Substitutions in a minibinder for a DUF370 protein

A phenylalanine on one of the target's helices marked the binding site, beside a strand rich in isoleucine. The target was a DUF370 domain-containing protein, and the binder a 94-residue miniprotein. All structures and binding effects described here came from calculation, not experiment.

Target sequence: MMYVHAGNSRIIRTKSIIGIFDMDTATMAPATREFLKRAEKDGRLVNIREELPKSFIVTEDPGKKVYVSQLSVGALIGRSREGE

Starting binder: SEEEEEVSEEDLRAAREVAAFLAARSGFSFEDVAAMVRTYLKSKRNRRRIRRLARFFRRLRRRAGGSSEPPSLGGKVPVFGPDHPDLYSDDELQ

Backbone model:
Amino acid sequence: MMYVHAGNSRIIRTKSIIGIFDMDTATMAPATREFLKRAEKDGRLVNIREELPKSFIVTEDPGKKVYVSQLSVGALIGRSREGE
Amino acid sequence: SEEEEEVSEEDLRAAREVAAFLAARSGFSFEDVAAMVRTYLKSKRNRRRIRRLARFFRRLRRRAGGSSEPPSLGGKVPVFGPDHPDLYSDDELQ
């Protein structure tokens, strides 16, 4: 079973991932910003670090968490982990 | 550019199908997810990629027809990056 390293030693099972999204591109749509606000209000938003968010990961983990990561989509896909 | 000006009904349908799949599994509203997916329709290449994703999800749904369980993504991960959407396998994420 494979995992994605989402930063701050957080790992997320690949099979639980519904999608990985670039923050800047996705939030160009106002509805994306509302989506993330609703996730936060519902207690589903998990900020992995207090750094500039670059991506978010929508999962079907219990609680249907949305993880906000400081790693870029490229880093999540082809890089091993956060370089801090 | 002509890439930004022409979005076919097929492209719109494909974007809705991708959005419906994501919304159903995530529990988020279809309208919010649809708006996210539509950001990619500006490019001809991305419209083609969205259609491919829609076909993939449609096949999964058909194969799960009578099943009560949501279909497996078969080790695939949808990725909506800054330049294009794509579908990655487990081993491509390592």
């Amino acid at each position: 079973m494979m995992y994605v390293h989402a930063g701050n030693s957080r790992i997320i099972r690949t099979k639980s991932i519904i999608g990985i999204f670039d923050m800047d591109t996705a939030t160009m749509a106002p509805a994306t910003r509302e989506f993330l606000k609703r996730a936060e209000k519902d207690g589903r938003l998990v900020n992995i670090r207090e750094e500039l968010p670059k991506s978010f990961i929508v999962t079907e983990d219990p609680g249907k968490k949305v993880y906000v990561s400081q790693l870029s989509v490229g880093a999540l896909i082809g890089r091993s982990r956060e370089g801090e | 550019s002509e890439e930004e000006e022409e979005v076919s009904e097929e492209d719109l349908r494909a974007a809705r199908e991708v959005a419906a799949f994501l919304a159903a599994r995530s529990g988020f509203s279809f309208e919010d997810v649809a708006a996210m997916v539509r950001t990619y329709l500006k490019s001809k290449r991305n419209r083609r990629r969205i259609r491919r994703l829609a076909r993939f999800f449609r096949r999964l749904r058909r194969r799960a027809g009578g099943s009560s369980e949501p279909p497996s993504l078969g080790g695939k991960v949808p990725v909506f990056g800054p330049d294009h959407p794509d579908l990655y396998s487990d081993d491509e994420l390592q």

Every substitution was made in the binder, and each variant was compared with the parent sequence, the best design up to that point.

Variant 1. Tyrosine went in place of Asp32, phenylalanine in place of Gly81 and methionine in place of Pro82. Asp32 had formed a salt bridge with target Arg38, Pro82 had rested on target Asp22, and Gly81 had made little contact. The set was predicted to be highly detrimental to binding. No reliable complex emerged, perhaps because a charge pair was lost and a loop crowded.

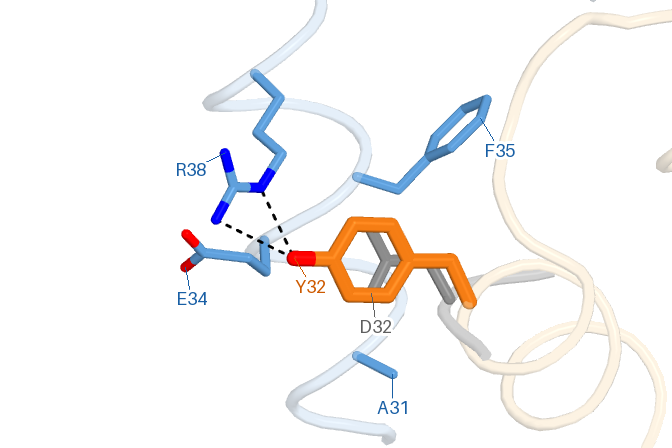
Tyrosine in place of Asp32 near target Phe35 and Arg38, with the old side chain gray, the new one orange and target residues blue. Dashes in these pictures mark polar contacts in a single prediction; only those that persist from model to model count as bonds in the text.

Variant 2. This carried lysine in place of Arg25, isoleucine in place of Pro78 and tryptophan in place of Tyr88. Arg25 had contacted target Ile18, Glu60 and Lys64; Pro78, target Ile18, Gly19 and Ile20; and Tyr88, target Ile77. Predicted binding trailed the parent's. Lys25 kept the Glu60 salt bridge but lost the hydrogen bond to Lys64's backbone, while Ile78 kept only its backbone bond to Ile20. Either loss could have mattered.

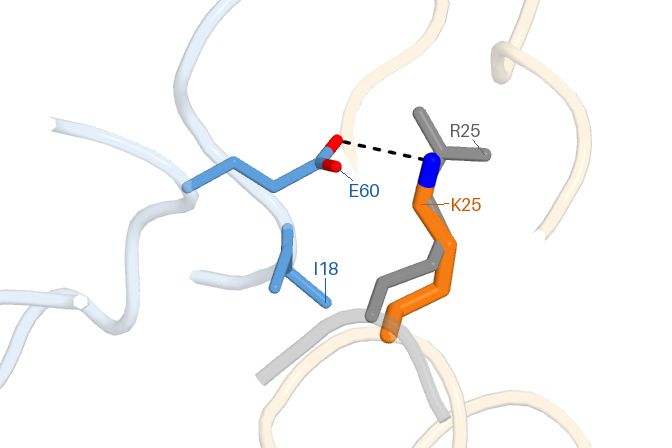
Lysine in place of Arg25, with target Ile18 and Glu60.

Variant 3. Glutamate was tried in place of Arg25, the partner of target Glu60, with tyrosine in place of Phe28, which lay against target Phe35. The modelled interface bound far worse, and its arrangement was uncertain. Facing acid with acid probably caused repulsion, and the added hydroxyl may have suited its oily surroundings poorly.

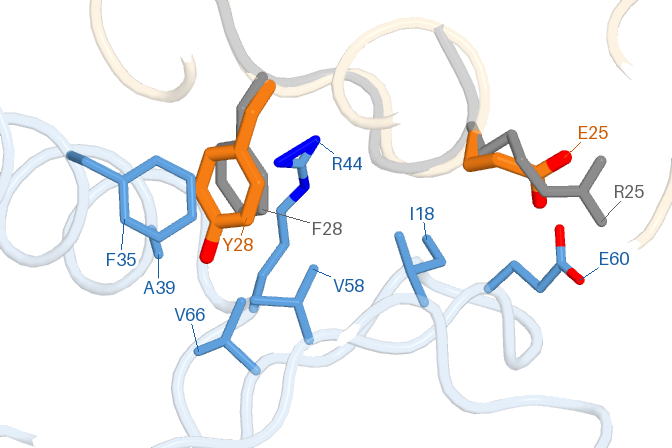
Tyrosine in place of Phe28 and glutamate in place of Arg25, with target Phe35 and Glu60.

Variant 4. Leucine went in place of Phe28, beside target Phe35, and tyrosine in place of Asp90, which had touched target Met2. The prediction was an improvement, and this became the parent. Leu28 still met Phe35, Tyr90 lay against target Thr14 and Lys15, and binder Gln94 gained a backbone bond to target Leu76. Better anchoring of the binder's tail was a plausible cause.

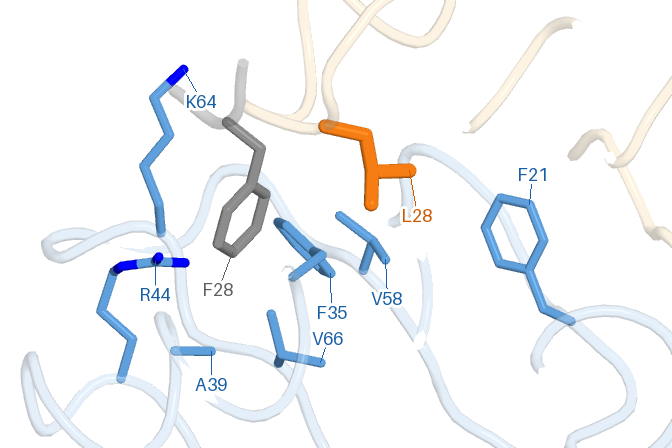
Leucine in place of Phe28, with target Phe21, Phe35 and Val66.

Variant 5. This had glutamate in place of Arg49, which had grazed the target's C-terminus, and proline in place of Asp86, which had paired with target Arg81. The pair was predicted to be neutral, so the parent stayed. Neither new residue held a steady contact, suggesting that this peripheral salt bridge was dispensable.

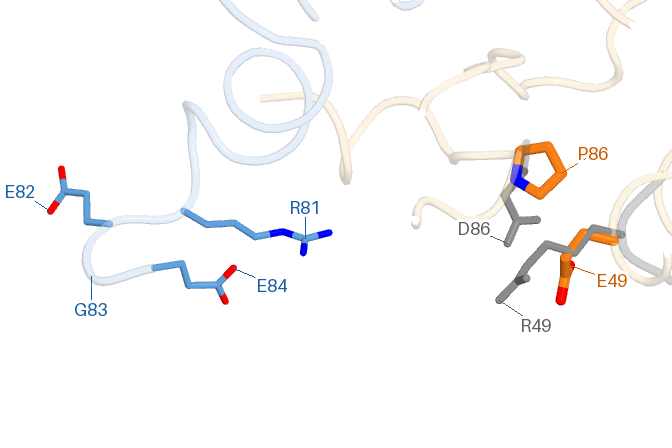
Glutamate in place of Arg49 and proline in place of Asp86, with target Arg81 through Glu84.

Variant 6. Glutamine went in place of Leu22 and arginine in place of Leu73; both leucines had brushed target Ile18. Computed binding fell far behind the parent's, with no dependable placement on the target. Polar groups may have disturbed this hydrophobic patch or the binder's own fold.

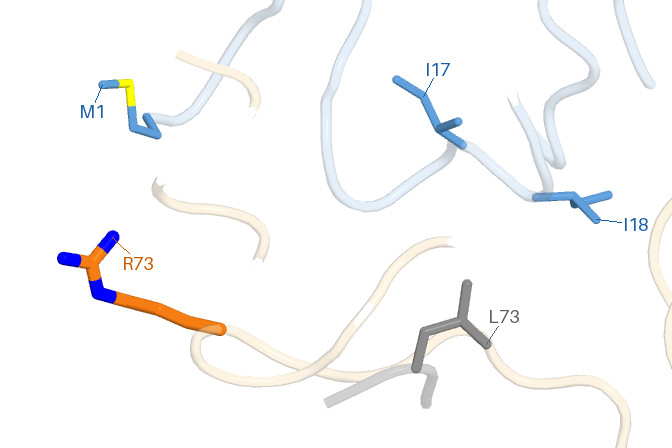
Arginine in place of Leu73, with target Ile17 and Ile18.

Variant 7. The substitutions were tyrosine in place of Arg25, methionine in place of Phe80 and alanine in place of Glu92. Arg25 and Glu92 had formed salt bridges with target Glu60 and Arg81, and Phe80 had leaned on target Phe21. The interface was expected to bind much worse. Met80 kept its contacts and Ala92 gained a backbone bond to target Gly78, but both salt bridges vanished, a likely cost.

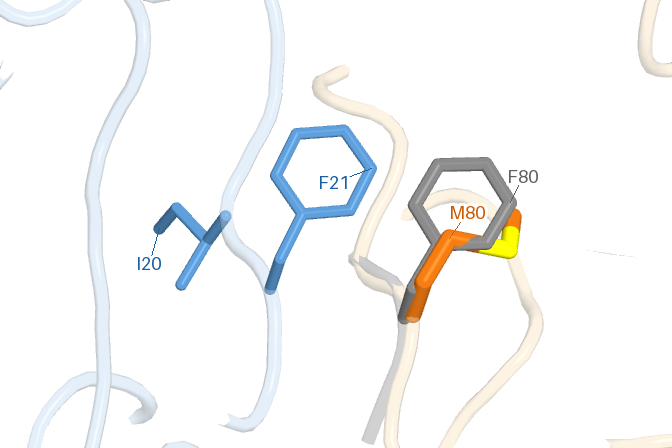
Methionine in place of Phe80, with target Ile20 and Phe21.

Variant 8. Alanine went in place of both Val77 and Pro78, and asparagine in place of Leu87. Val77 had covered target Ile17 and Ile20, while Pro78 and Leu87 had hydrogen-bonded to target Ile20 and Arg81. The prediction was a large setback. The binder shifted, Ala77 no longer reached Ile20, and Asn87 had no lasting partner. An extra backbone bond from Ala78 to target Ile18 apparently could not offset the lost packing.

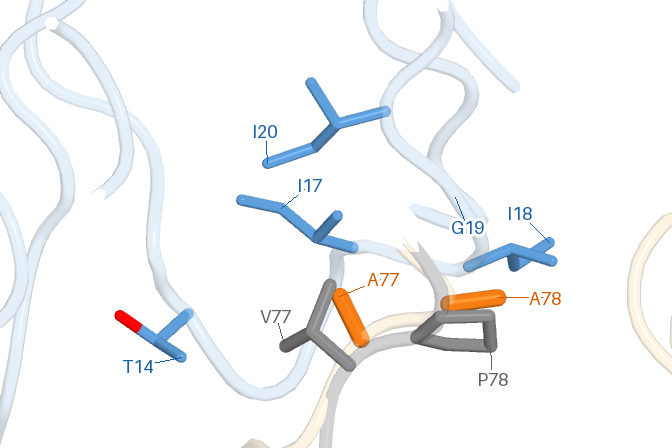
Alanine in place of Val77 and Pro78, with target Ile17 through Ile20.

Variant 9. Isoleucine went in place of Leu22, which had skimmed target Ile18, and phenylalanine returned in place of Leu28, which had met target Phe35. Together they were predicted to benefit binding and were carried forward. Ile22 settled against Ile18, and Phe28 reached target Phe35, Ala39, Arg44 and Val66. Both seemed to fill their sites more fully, hinting that variant 4 had owed its gain to Tyr90.

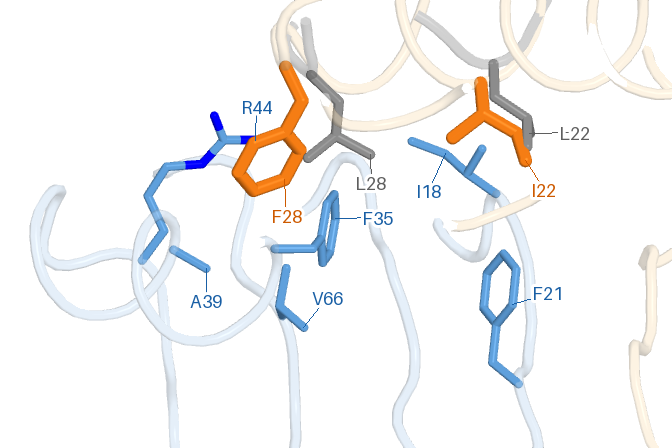
Phenylalanine in place of Leu28 and isoleucine in place of Leu22, with target Ile18, Phe35 and Val66.

Variant 10. This had leucine in place of Met36, which sat among target Phe21, Thr32, Phe35 and Phe56, and aspartate in place of Gly81, which had grazed target Asp22. Predicted binding surpassed the parent's, and both substitutions were kept. Leu36 held the same neighbors, while Asp81 touched target Val73 and paired with target Arg79. The new salt bridge or leucine's lower flexibility may have helped.

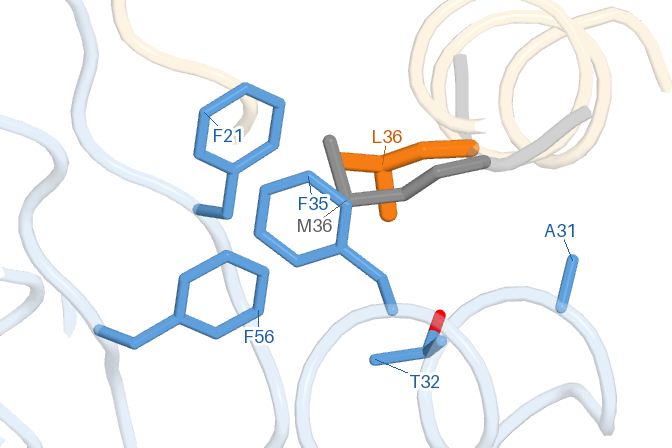
Leucine in place of Met36, with target Phe21, Thr32, Phe35 and Phe56.

Variant 11. Glutamine was tried in place of Ser26, which had a backbone hydrogen bond with target Arg44, and tyrosine in place of Phe28, which nestled by target Phe35. The modelled interface bound far worse and had no trustworthy geometry. As in variant 3, the hydroxyl may have fitted poorly, though Tyr28 was never tested alone.

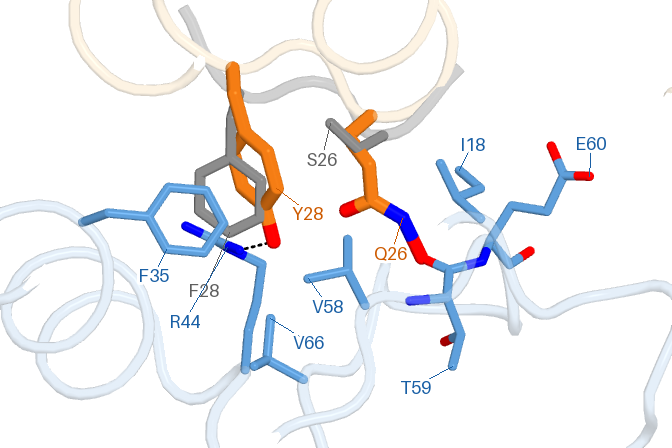
Tyrosine in place of Phe28 and glutamine in place of Ser26, with target Phe35 and Arg44.

Variant 12. Serine went in place of Thr39, methionine in place of Pro78 and valine in place of Pro85. Thr39 had touched target Ala29, Pro78 had bonded to target Ile20, and Pro85 had lacked a steady partner. The computed result was an improvement, giving a new parent. Ser39 and Val85 made little or no contact, but Met78 added packing against target Ile18, and binder Gln94 gained a backbone bond to target His5. Those additions were the likeliest explanation.

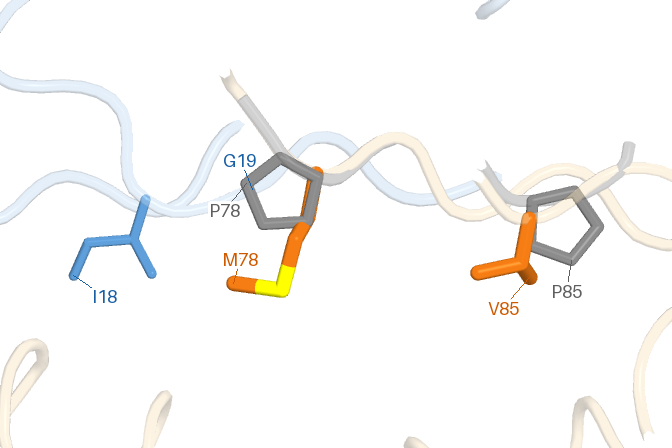
Methionine in place of Pro78 and valine in place of Pro85, with target Ile18 and Gly19.

Variant 13. This carried alanine in place of Ser26, leucine in place of Phe80 and glutamate in place of Asp91. Ser26 had bonded to target Arg44, Phe80 had met target Phe21, and Asp91 had no regular contact. The set was predicted to be detrimental. Ala26 and Leu80 kept those contacts, but binder Val79 lost target Ile20 and Ile77, and binder Asp81 neared the like charge of target Asp22. The smaller leucine may have unsettled the strand.

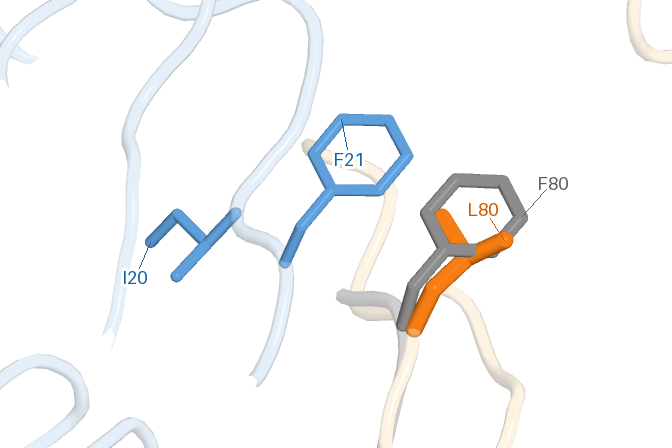
Leucine in place of Phe80, with target Ile20 and Phe21.

Variant 14. Tryptophan went in place of Val77, which had covered target Ile17 and Ile20, and proline in place of Tyr90, which had lain on target Thr14 and Lys15. Expected binding lagged behind the parent's. Trp77 additionally reached target Ser80, but Pro90 scarcely made contact, and binder Leu93 left target Val4 and Ile77. The tail had probably loosened.

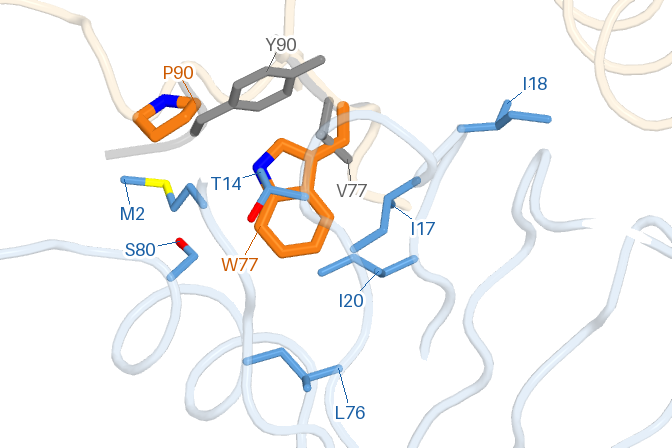
Tryptophan in place of Val77 and proline in place of Tyr90, with target Thr14, Ile17 and Ile20.

Variant 15. Aspartate went in place of Gly27, lightly touching target Arg44 and Lys64, and methionine in place of Tyr40, which had met target Phe21 and bonded to target Asp22's backbone. The interface was predicted to bind much worse, with no credible complex. Methionine lacked the bonding hydroxyl, and the loop may have needed glycine's flexibility.

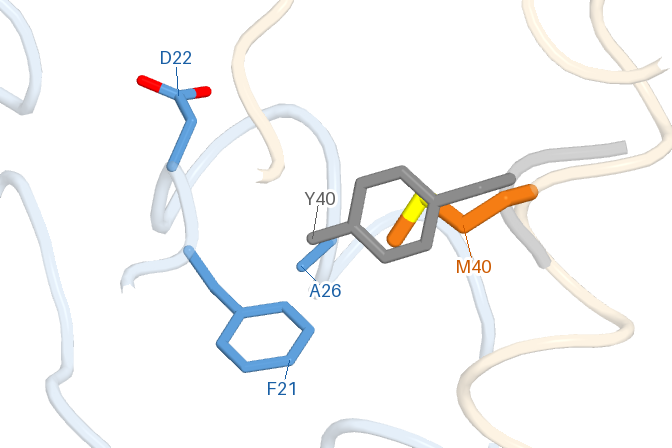
Methionine in place of Tyr40, with target Phe21, Asp22 and Ala26.

Variant 16. This had tyrosine in place of Phe80, beside target Phe21, and phenylalanine in place of Tyr90, beside target Thr14 and Lys15. The prediction was a large setback. Tyr80 kept its contacts, Phe90 traded Lys15 for target Val4 and Ile77, and binder Tyr40 lost its hydrogen bond. These shifts did not clearly explain so large a drop.

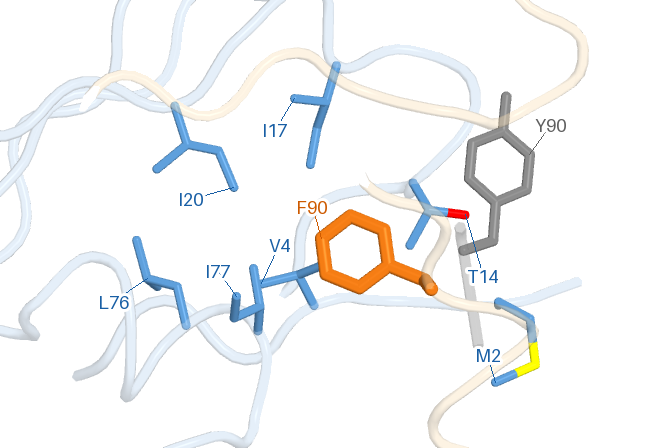
Phenylalanine in place of Tyr90, with target Val4, Thr14 and Ile77.

Variant 17. Lysine went in place of Arg25, next to target Ile18 and Glu60, and phenylalanine in place of Tyr88, which rested on target Ile77. The pair was predicted to be neutral, and the parent stayed. Both kept their contacts, suggesting that a positive charge and a ring sufficed, and that lysine alone might not explain variant 2.

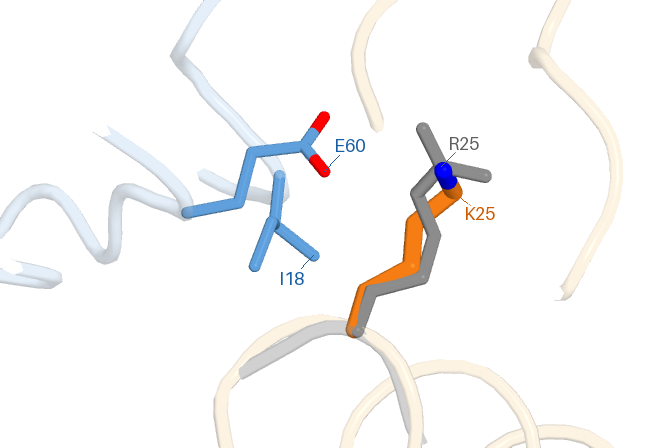
Lysine in place of Arg25, with target Ile18 and Glu60.

Variant 12 was the best overall, with a confidently modelled interface and far better predicted binding than the starting design. It carried Ile22, Leu36, Ser39, Met78, Asp81, Val85 and Tyr90.

Final binder: SEEEEEVSEEDLRAAREVAAFIAARSGFSFEDVAALVRSYLKSKRNRRRIRRLARFFRRLRRRAGGSSEPPSLGGKVMVFDPDHVDLYSYDELQ

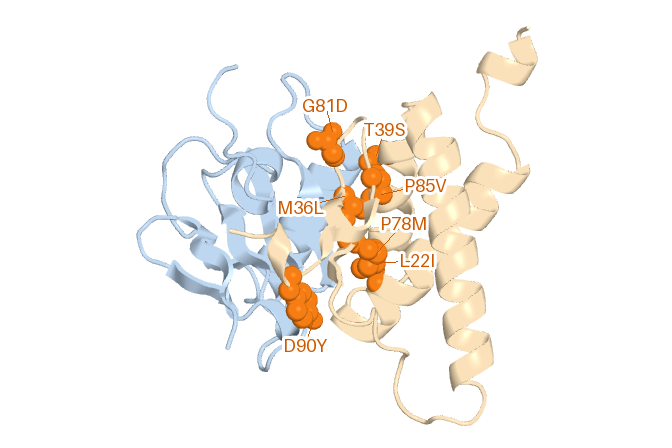
The final complex, with the target pale blue, the binder pale orange and side chains differing from the start as orange spheres.

The predictions favored a binder strand, residues 77 to 80, that bonded backbone to backbone with target Ile20 and Asp22 and presented hydrophobic side chains: valine at 77 and 79, methionine at 78 and phenylalanine at 80. They also favored binder Ile22 against target Ile18, Phe28 and Leu36 around target Phe35, and Tyr40 on target Phe21. A positive charge at binder position 25 suited target Glu60, and aspartate at 32 suited target Arg38. The tail was best held by an aromatic ring at 88, tyrosine at 90 and leucine at 93.

Although substitutions were never tested singly, the predictions argued against removing either of those charge pairs, shrinking the strand's side chains, replacing Gly27 or Tyr40, putting polar groups at 22 and 73, or adding a hydroxyl to Phe28 or Phe80.